# Substitutions in a minibinder against a putative endoribonuclease L-PSP protein

Target, a putative endoribonuclease L-PSP protein: MLNKAYCHSYDYKTGIISPDVAEQAEQCMKNIAAALIEAGAEIKDIVRVRYIVPDRHDFPKTWPVLQKWLGDVRPAATMIQAGLMEEAMKIEIEVTARKSATPTSDAPAPASAPGFL

Starting minibinder: PKEVYLAYWQLEDGGWTLVAMYFDEEAQEYDVYWLNAPPGMLDELIEEAKAFIMRRLRMSESEIEFIVKPV

A model of the two together, with the target as the first chain:
Amino acid sequence: MLNKAYCHSYDYKTGIISPDVAEQAEQCMKNIAAALIEAGAEIKDIVRVRYIVPDRHDFPKTWPVLQKWLGDVRPAATMIQAGLMEEAMKIEIEVTARKSATPTSDAPAPASAPGFL
Amino acid sequence: PKEVYLAYWQLEDGGWTLVAMYFDEEAQEYDVYWLNAPPGMLDELIEEAKAFIMRRLRMSESEIEFIVKPV
């Protein structure tokens, strides 16, 4: 039921990484969406996200992108300031998704509800 | 006092988004929360965010330094 996806900021088809952290966040979310589809899930199934940002001052630059992708999903979210494998990498995004079996047995992510998270 | 960042910006439809962020010493990571409000309700959004953070941390307002900034 739980699927973890860990995605780099590279466009895997071209091998290109943008120098702009907001564009890297967009690419991470595109990669995550593709990985979720392959696992039979979708963006709305994300219940937790972890952002890895080597320079915490870059994190706010990504917020419009993250709002676009996750603003209606409202996952539980954390950020850590930590190094990544390459100096060009300014953000990586890890998600955990859960597909609900039925509404009555659903364990939604209420801590991330849009009205308060 | 514990520092908590409340950063907000206006959306294209005139509504508001606020990110509340603080460092969790036990987990060694930042907890991040998104809140939204309709147009004209920024002050209410900020107060809702403060109340939410005080409940989550089990802290009074005097124990927290809220750093409120536009993005």

All structures and effects described here are computed, not measured by experiment.

## P70A

Binder P70, in the fourth strand, makes no lasting contact with the target. In the prediction, alanine seems not to matter for binding. A70 is equally uninvolved, which probably explains the result, and the starting sequence remains the working design.

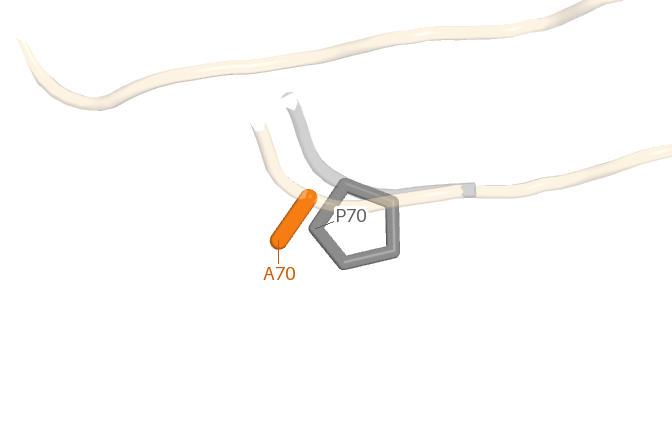
P70A, with no target residue near enough to draw; close-ups show old side chains in gray, new ones in orange and target residues in blue. Throughout, dashed lines are the polar contacts of just the one model drawn; only those that persist from model to model count as bonds in the text.

## Y30L+Y33H

In the binder's third strand, Y30 rests against target M79 and shares a backbone hydrogen bond with it, while Y33 touches target L117. The mutant ranks below the working design for predicted binding. It has no reliable modelled placement; lost aromatic or nonpolar surface at either position could be responsible.

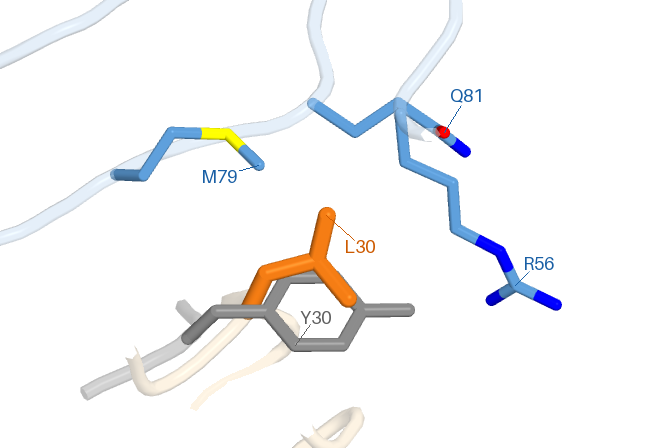
Y30L beside target R56, M79 and Q81.

## Y30M+V32E

Here methionine replaces the tyrosine on target M79, and glutamate replaces binder V32, which nestles among target F59, A77 and T78 and pairs its backbone with A77. Predicted binding is diminished. No dependable bound structure emerges. Burying a charge in a largely nonpolar site is a plausible cause, although Y30M may contribute.

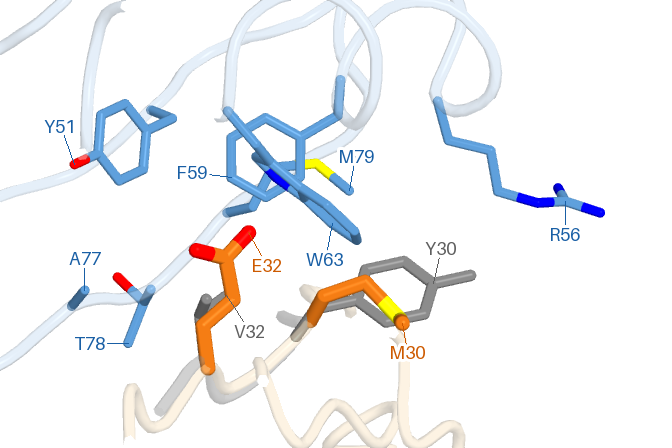
Y30M+V32E overlaid on the earlier design's pose, near target F59, A77, T78 and M79.

## M21K+Y33F

Binder M21, in the second strand, lies against target F59, and Y33 against target L117. With both replaced, binding is expected to decrease. The new contacts are uncertain, but a charged lysine facing an aromatic ring seems a likelier liability than the loss of a tyrosine hydroxyl.

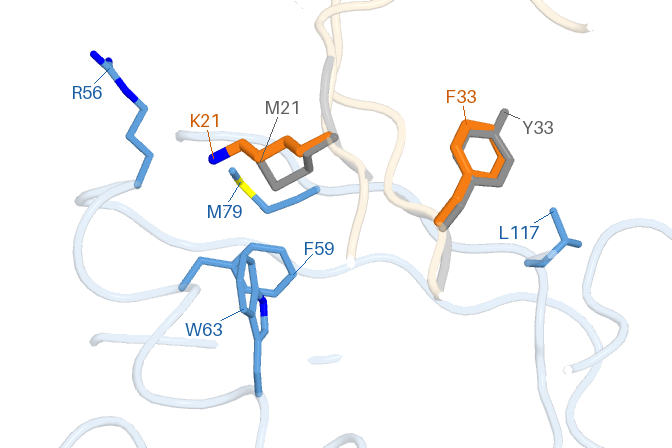
M21K+Y33F overlaid on the earlier design's pose, near target F59, W63 and L117.

## M21W+E29Y

Aromatic rings replace binder M21, which meets target F59, and third-strand E29, which meets target T78. The pair seems to hurt predicted binding. The model cannot place this mutant with confidence, so crowding by either ring is only a conjecture. The working design is still the starting sequence.

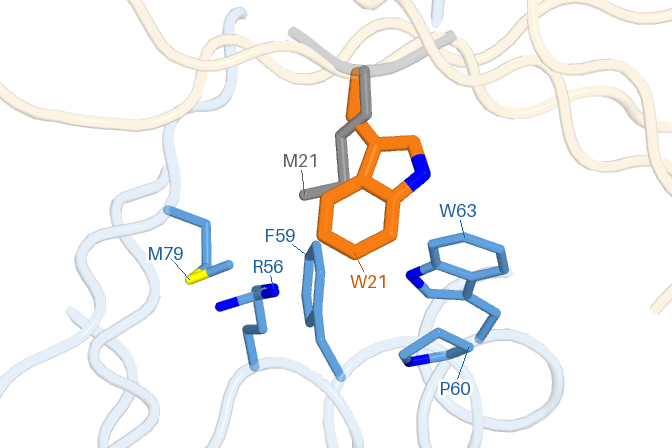
M21W among target R56, F59, P60, W63 and M79.

## W34F

Binder W34, in the third strand, leans on the target's helical W63 and L66. The phenylalanine mutant ranks higher for predicted binding and becomes the working design. F34 touches target W63 and Q67, suggesting that a smaller ring settles more comfortably against the helix while preserving the aromatic contact.

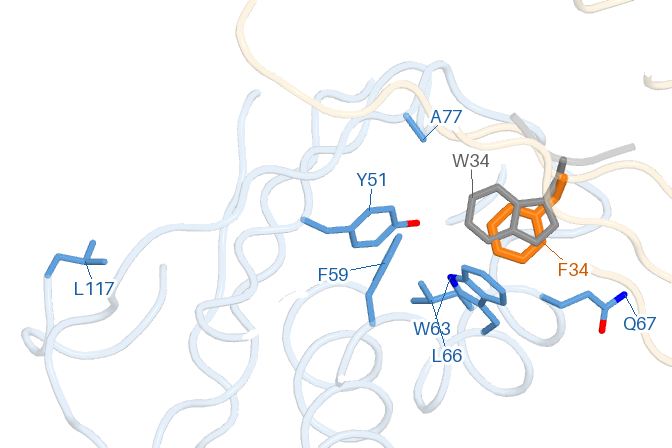
W34F beside target W63, L66 and Q67.

## Q28S

This substitution shortens binder Q28, a third-strand residue that only grazes target I80. Predicted binding is essentially unaffected, and glutamine stays. Serine is just as peripheral, which may explain the tolerance; a new contact between binder F52 and target P114 brings no evident benefit.

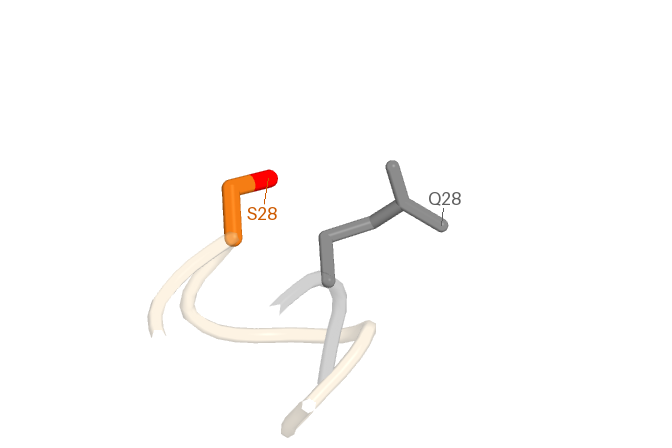
Q28S, with no target residue close enough to be shown.

## W9F+F34W

Binder W9, in the first strand, and F34 both touch target W63 and Q67. Once their rings are exchanged, binding is expected to stay level, so the exchange is not kept. Both positions retain those partners, and W34 also reaches target L66. Perhaps one large ring and one small ring fill this space adequately in either order.

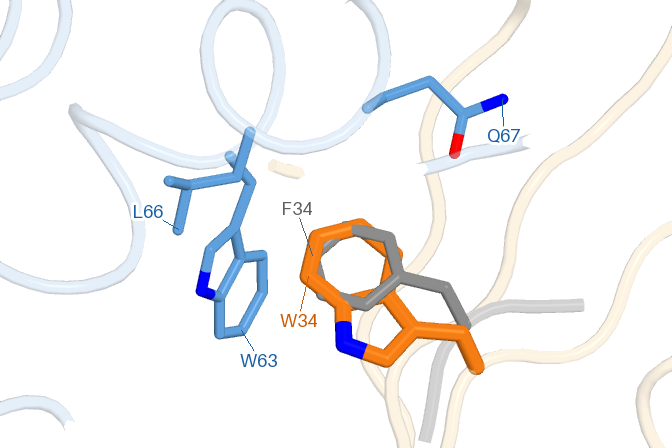
F34W against target W63, L66 and Q67.

## A37G+V71L

Binder A37, in the third strand, has no stable target partner, while the terminal V71 touches target W63. Together, the substitutions seem to help predicted binding greatly, and both enter the working design.

L71 spans target P60, W63 and P64, binder W9 also gains P64, and G37 stays out of contact. Fuller nonpolar coverage of the helix is an attractive explanation, but an indirect effect of the flexible glycine cannot be separated from it.

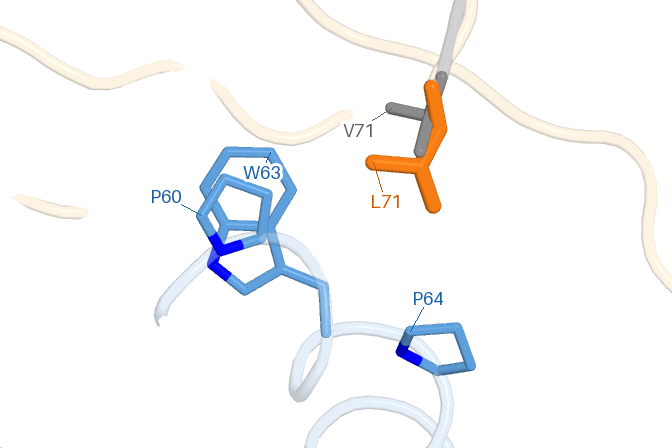
V71L beside target P60, W63 and P64.

## V32K

Lysine replaces binder V32 in its niche among target F59, A77 and T78. Compared with the working design, the mutant ranks far lower for predicted binding and is dropped. It yields no trustworthy bound arrangement. A long, charged side chain probably cannot be housed where the binder and target strands meet.

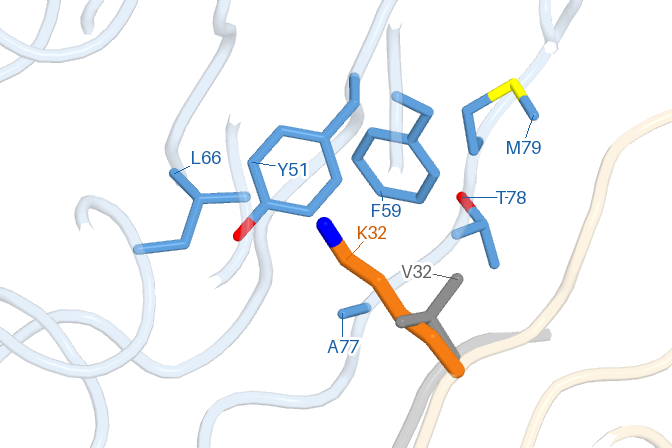
V32K overlaid on the earlier design's pose, near target F59, A77 and T78.

## W9F+L71A

Two binder side chains shrink here: W9, which touches target W63, P64 and Q67, and L71, which covers target P60, W63 and P64. Predicted binding is about the same, and the working design stands.

F9 loses Q67 and A71 keeps only W63. Other contacts may compensate: binder E29 hydrogen-bonds to target T78, while binder Y33 and F34 reach target F116 and L117, respectively. Leucine thus appears dispensable in this setting.

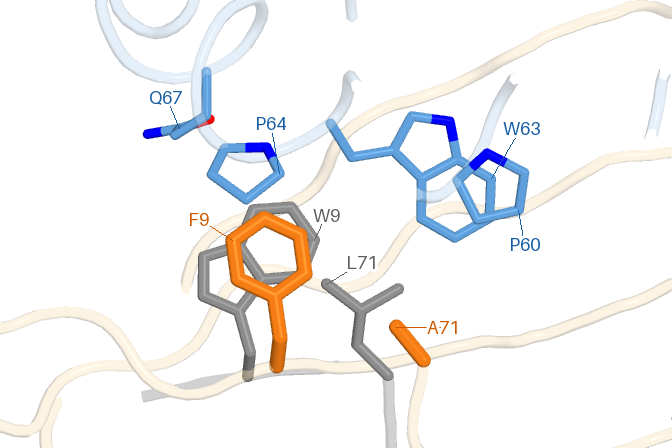
W9F+L71A around target P60, W63, P64 and Q67.

## V32H+F34P

Binder V32 adjoins target F59, A77 and T78, and F34 adjoins target W63 and Q67. With histidine and proline in their places, binding is expected to fall sharply, and neither is retained.

The binder docks differently, with H32 against target M79 and L117, no backbone bond from that position to A77, and P34 disengaged. Proline may distort the strand, and histidine may be too bulky and polar for the valine's site.

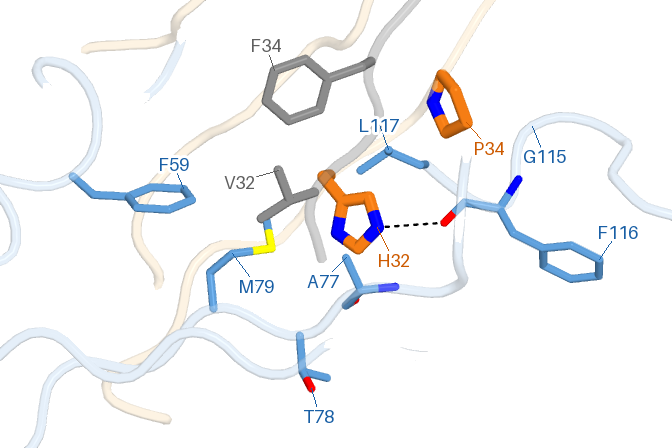
V32H+F34P with target F59, A77, M79 and L117.

## W9F+V32A

This mutant trims binder W9, on target W63, P64 and Q67, and binder V32, on target F59, A77 and T78. The combination seems to hurt predicted binding severely and is set aside. Its bound geometry is unresolved. Because W9F is tolerated in other combinations, suspicion falls on alanine, which may leave the valine's niche underfilled.

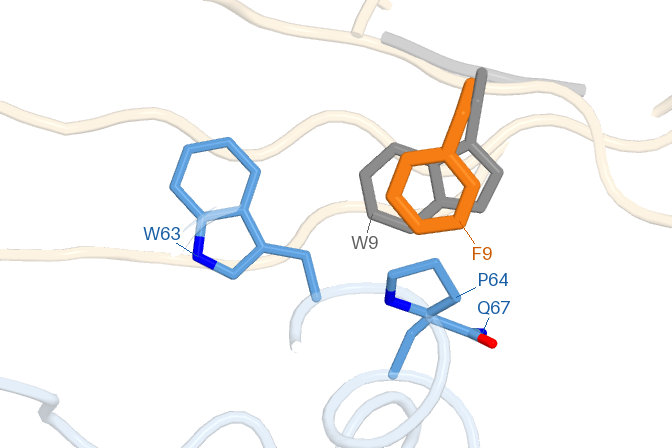
W9F beside target W63, P64 and Q67.

## Y5S+A7T

In the binder's first strand, Y5 has no persistent target contact and A7 touches target W63. The mutant ranks above the working design for predicted binding and takes its place. T7 still touches W63, and S5 remains uninvolved. Threonine may fit the ring more closely, but the unchanged partners neither explain the gain nor assign it to one substitution.

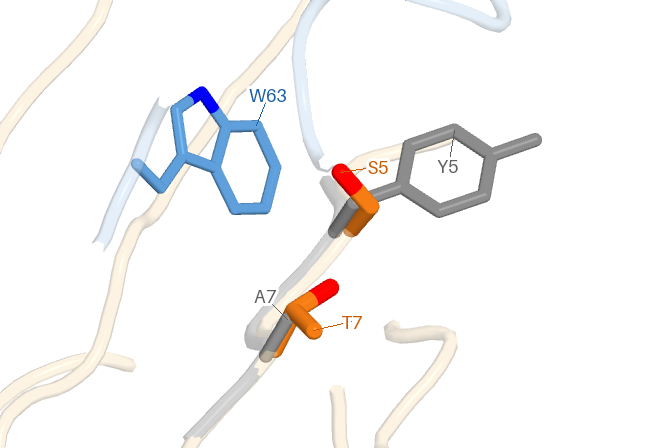
Y5S+A7T with target W63.

## T7I+Y30E

Here isoleucine replaces binder T7, next to target W63, and glutamate replaces binder Y30, next to target M79. Predicted binding is greatly diminished, so both are left behind.

I7 keeps its partner, while E30 keeps its M79 contact and backbone bond and adds a salt bridge to target R56. Binder E29 gains a hydrogen bond to target T78, and binder W9 loses target P64. The new polar interactions may not repay the cost of removing a ring and desolvating a carboxylate, though isoleucine could share the blame.

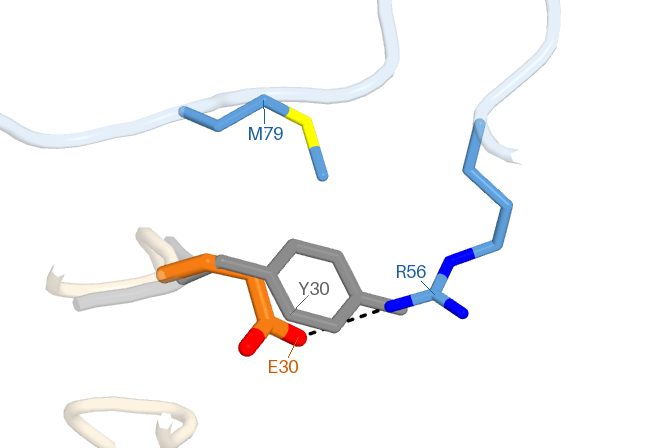
Y30E beside target R56 and M79.

## V32F

Phenylalanine enlarges binder V32 where it meets target F59, A77 and T78. Binding is expected to decrease steeply, and valine stays.

F32 additionally reaches target Y51, M79 and L117, but loses the backbone bond to A77. Binder F34 leaves target W63 and L66 for a backbone bond with target G115, and binder T17 loses target Q67. The ring probably wedges the sheet away from its seat, at a cost the added contacts do not cover.

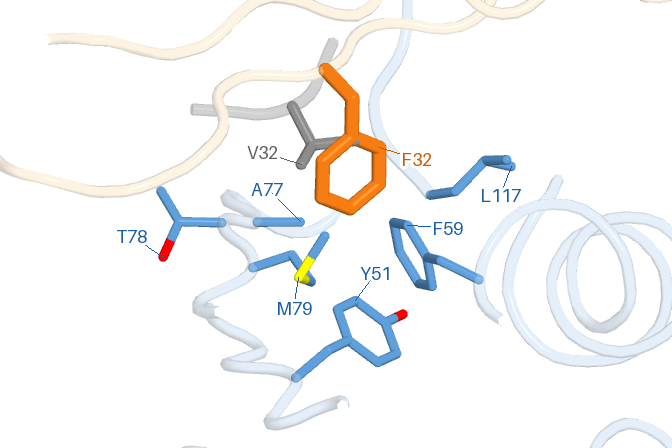
V32F among target Y51, F59, A77, T78, M79 and L117.

## M21F

Phenylalanine replaces binder M21 against target F59. The substitution seems to make little difference to predicted binding and is not adopted. F21 adds target W63 and M79, and binder Y30 reaches target R56, but binder L71 loses W63. The gains and the loss may cancel.

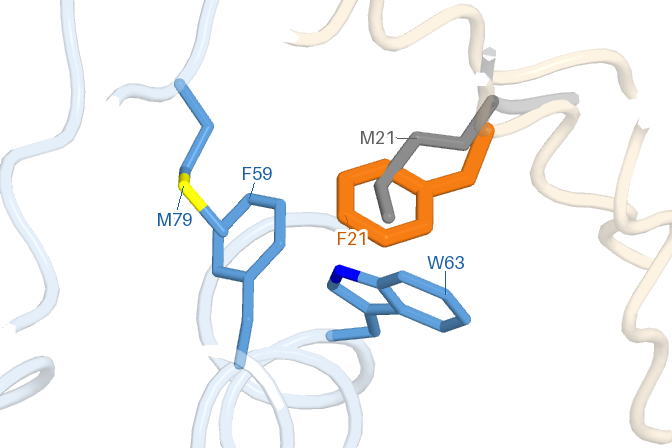
M21F beside target F59, W63 and M79.

## The final design: Y5S+A7T+W34F+A37G+V71L

The best design overall ranks far above the start for predicted binding: PKEVSLTYWQLEDGGWTLVAMYFDEEAQEYDVYFLNGPPGMLDELIEEAKAFIMRRLRMSESEIEFIVKPL

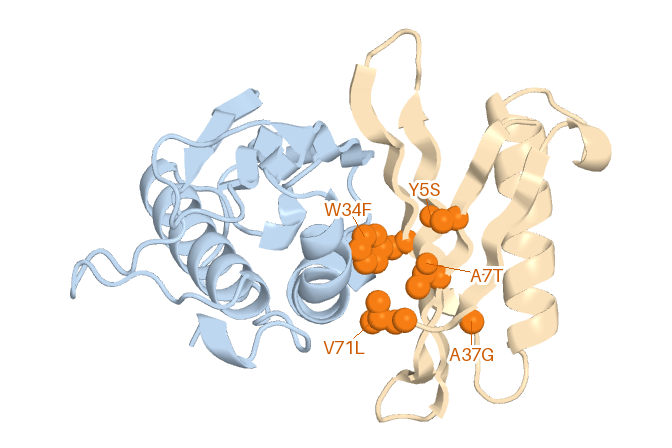
The whole final complex, with the target in pale blue, the binder in pale orange and side chains that differ from the start as orange spheres.

## What the target wants

The predictions favor a binder sheet that pairs its backbone with target A77 and M79 through positions 32 and 30. Position 32 prefers compact, branched valine: every mutant with a smaller, larger or charged residue there fares worse. Tyrosine is the safest choice at 30, although its replacements all come with a second substitution.

The sheet's face should cover the target helix around W63, using binder T7, W9, V19, F34 and L71, with binder L11 and T17 meeting target Q67. Phenylalanine is favored at 34 when 9 is tryptophan, and either methionine or phenylalanine at 21 suits target F59. S5 and G37 are best kept alongside T7 and L71, since their contributions are not separated.

The predictions argue against charge or bulk at 32 and, less directly, against glutamate at 30, lysine or tryptophan at 21, and proline at 34. They favor preserving strand pairing and close nonpolar fit over simply adding contacts.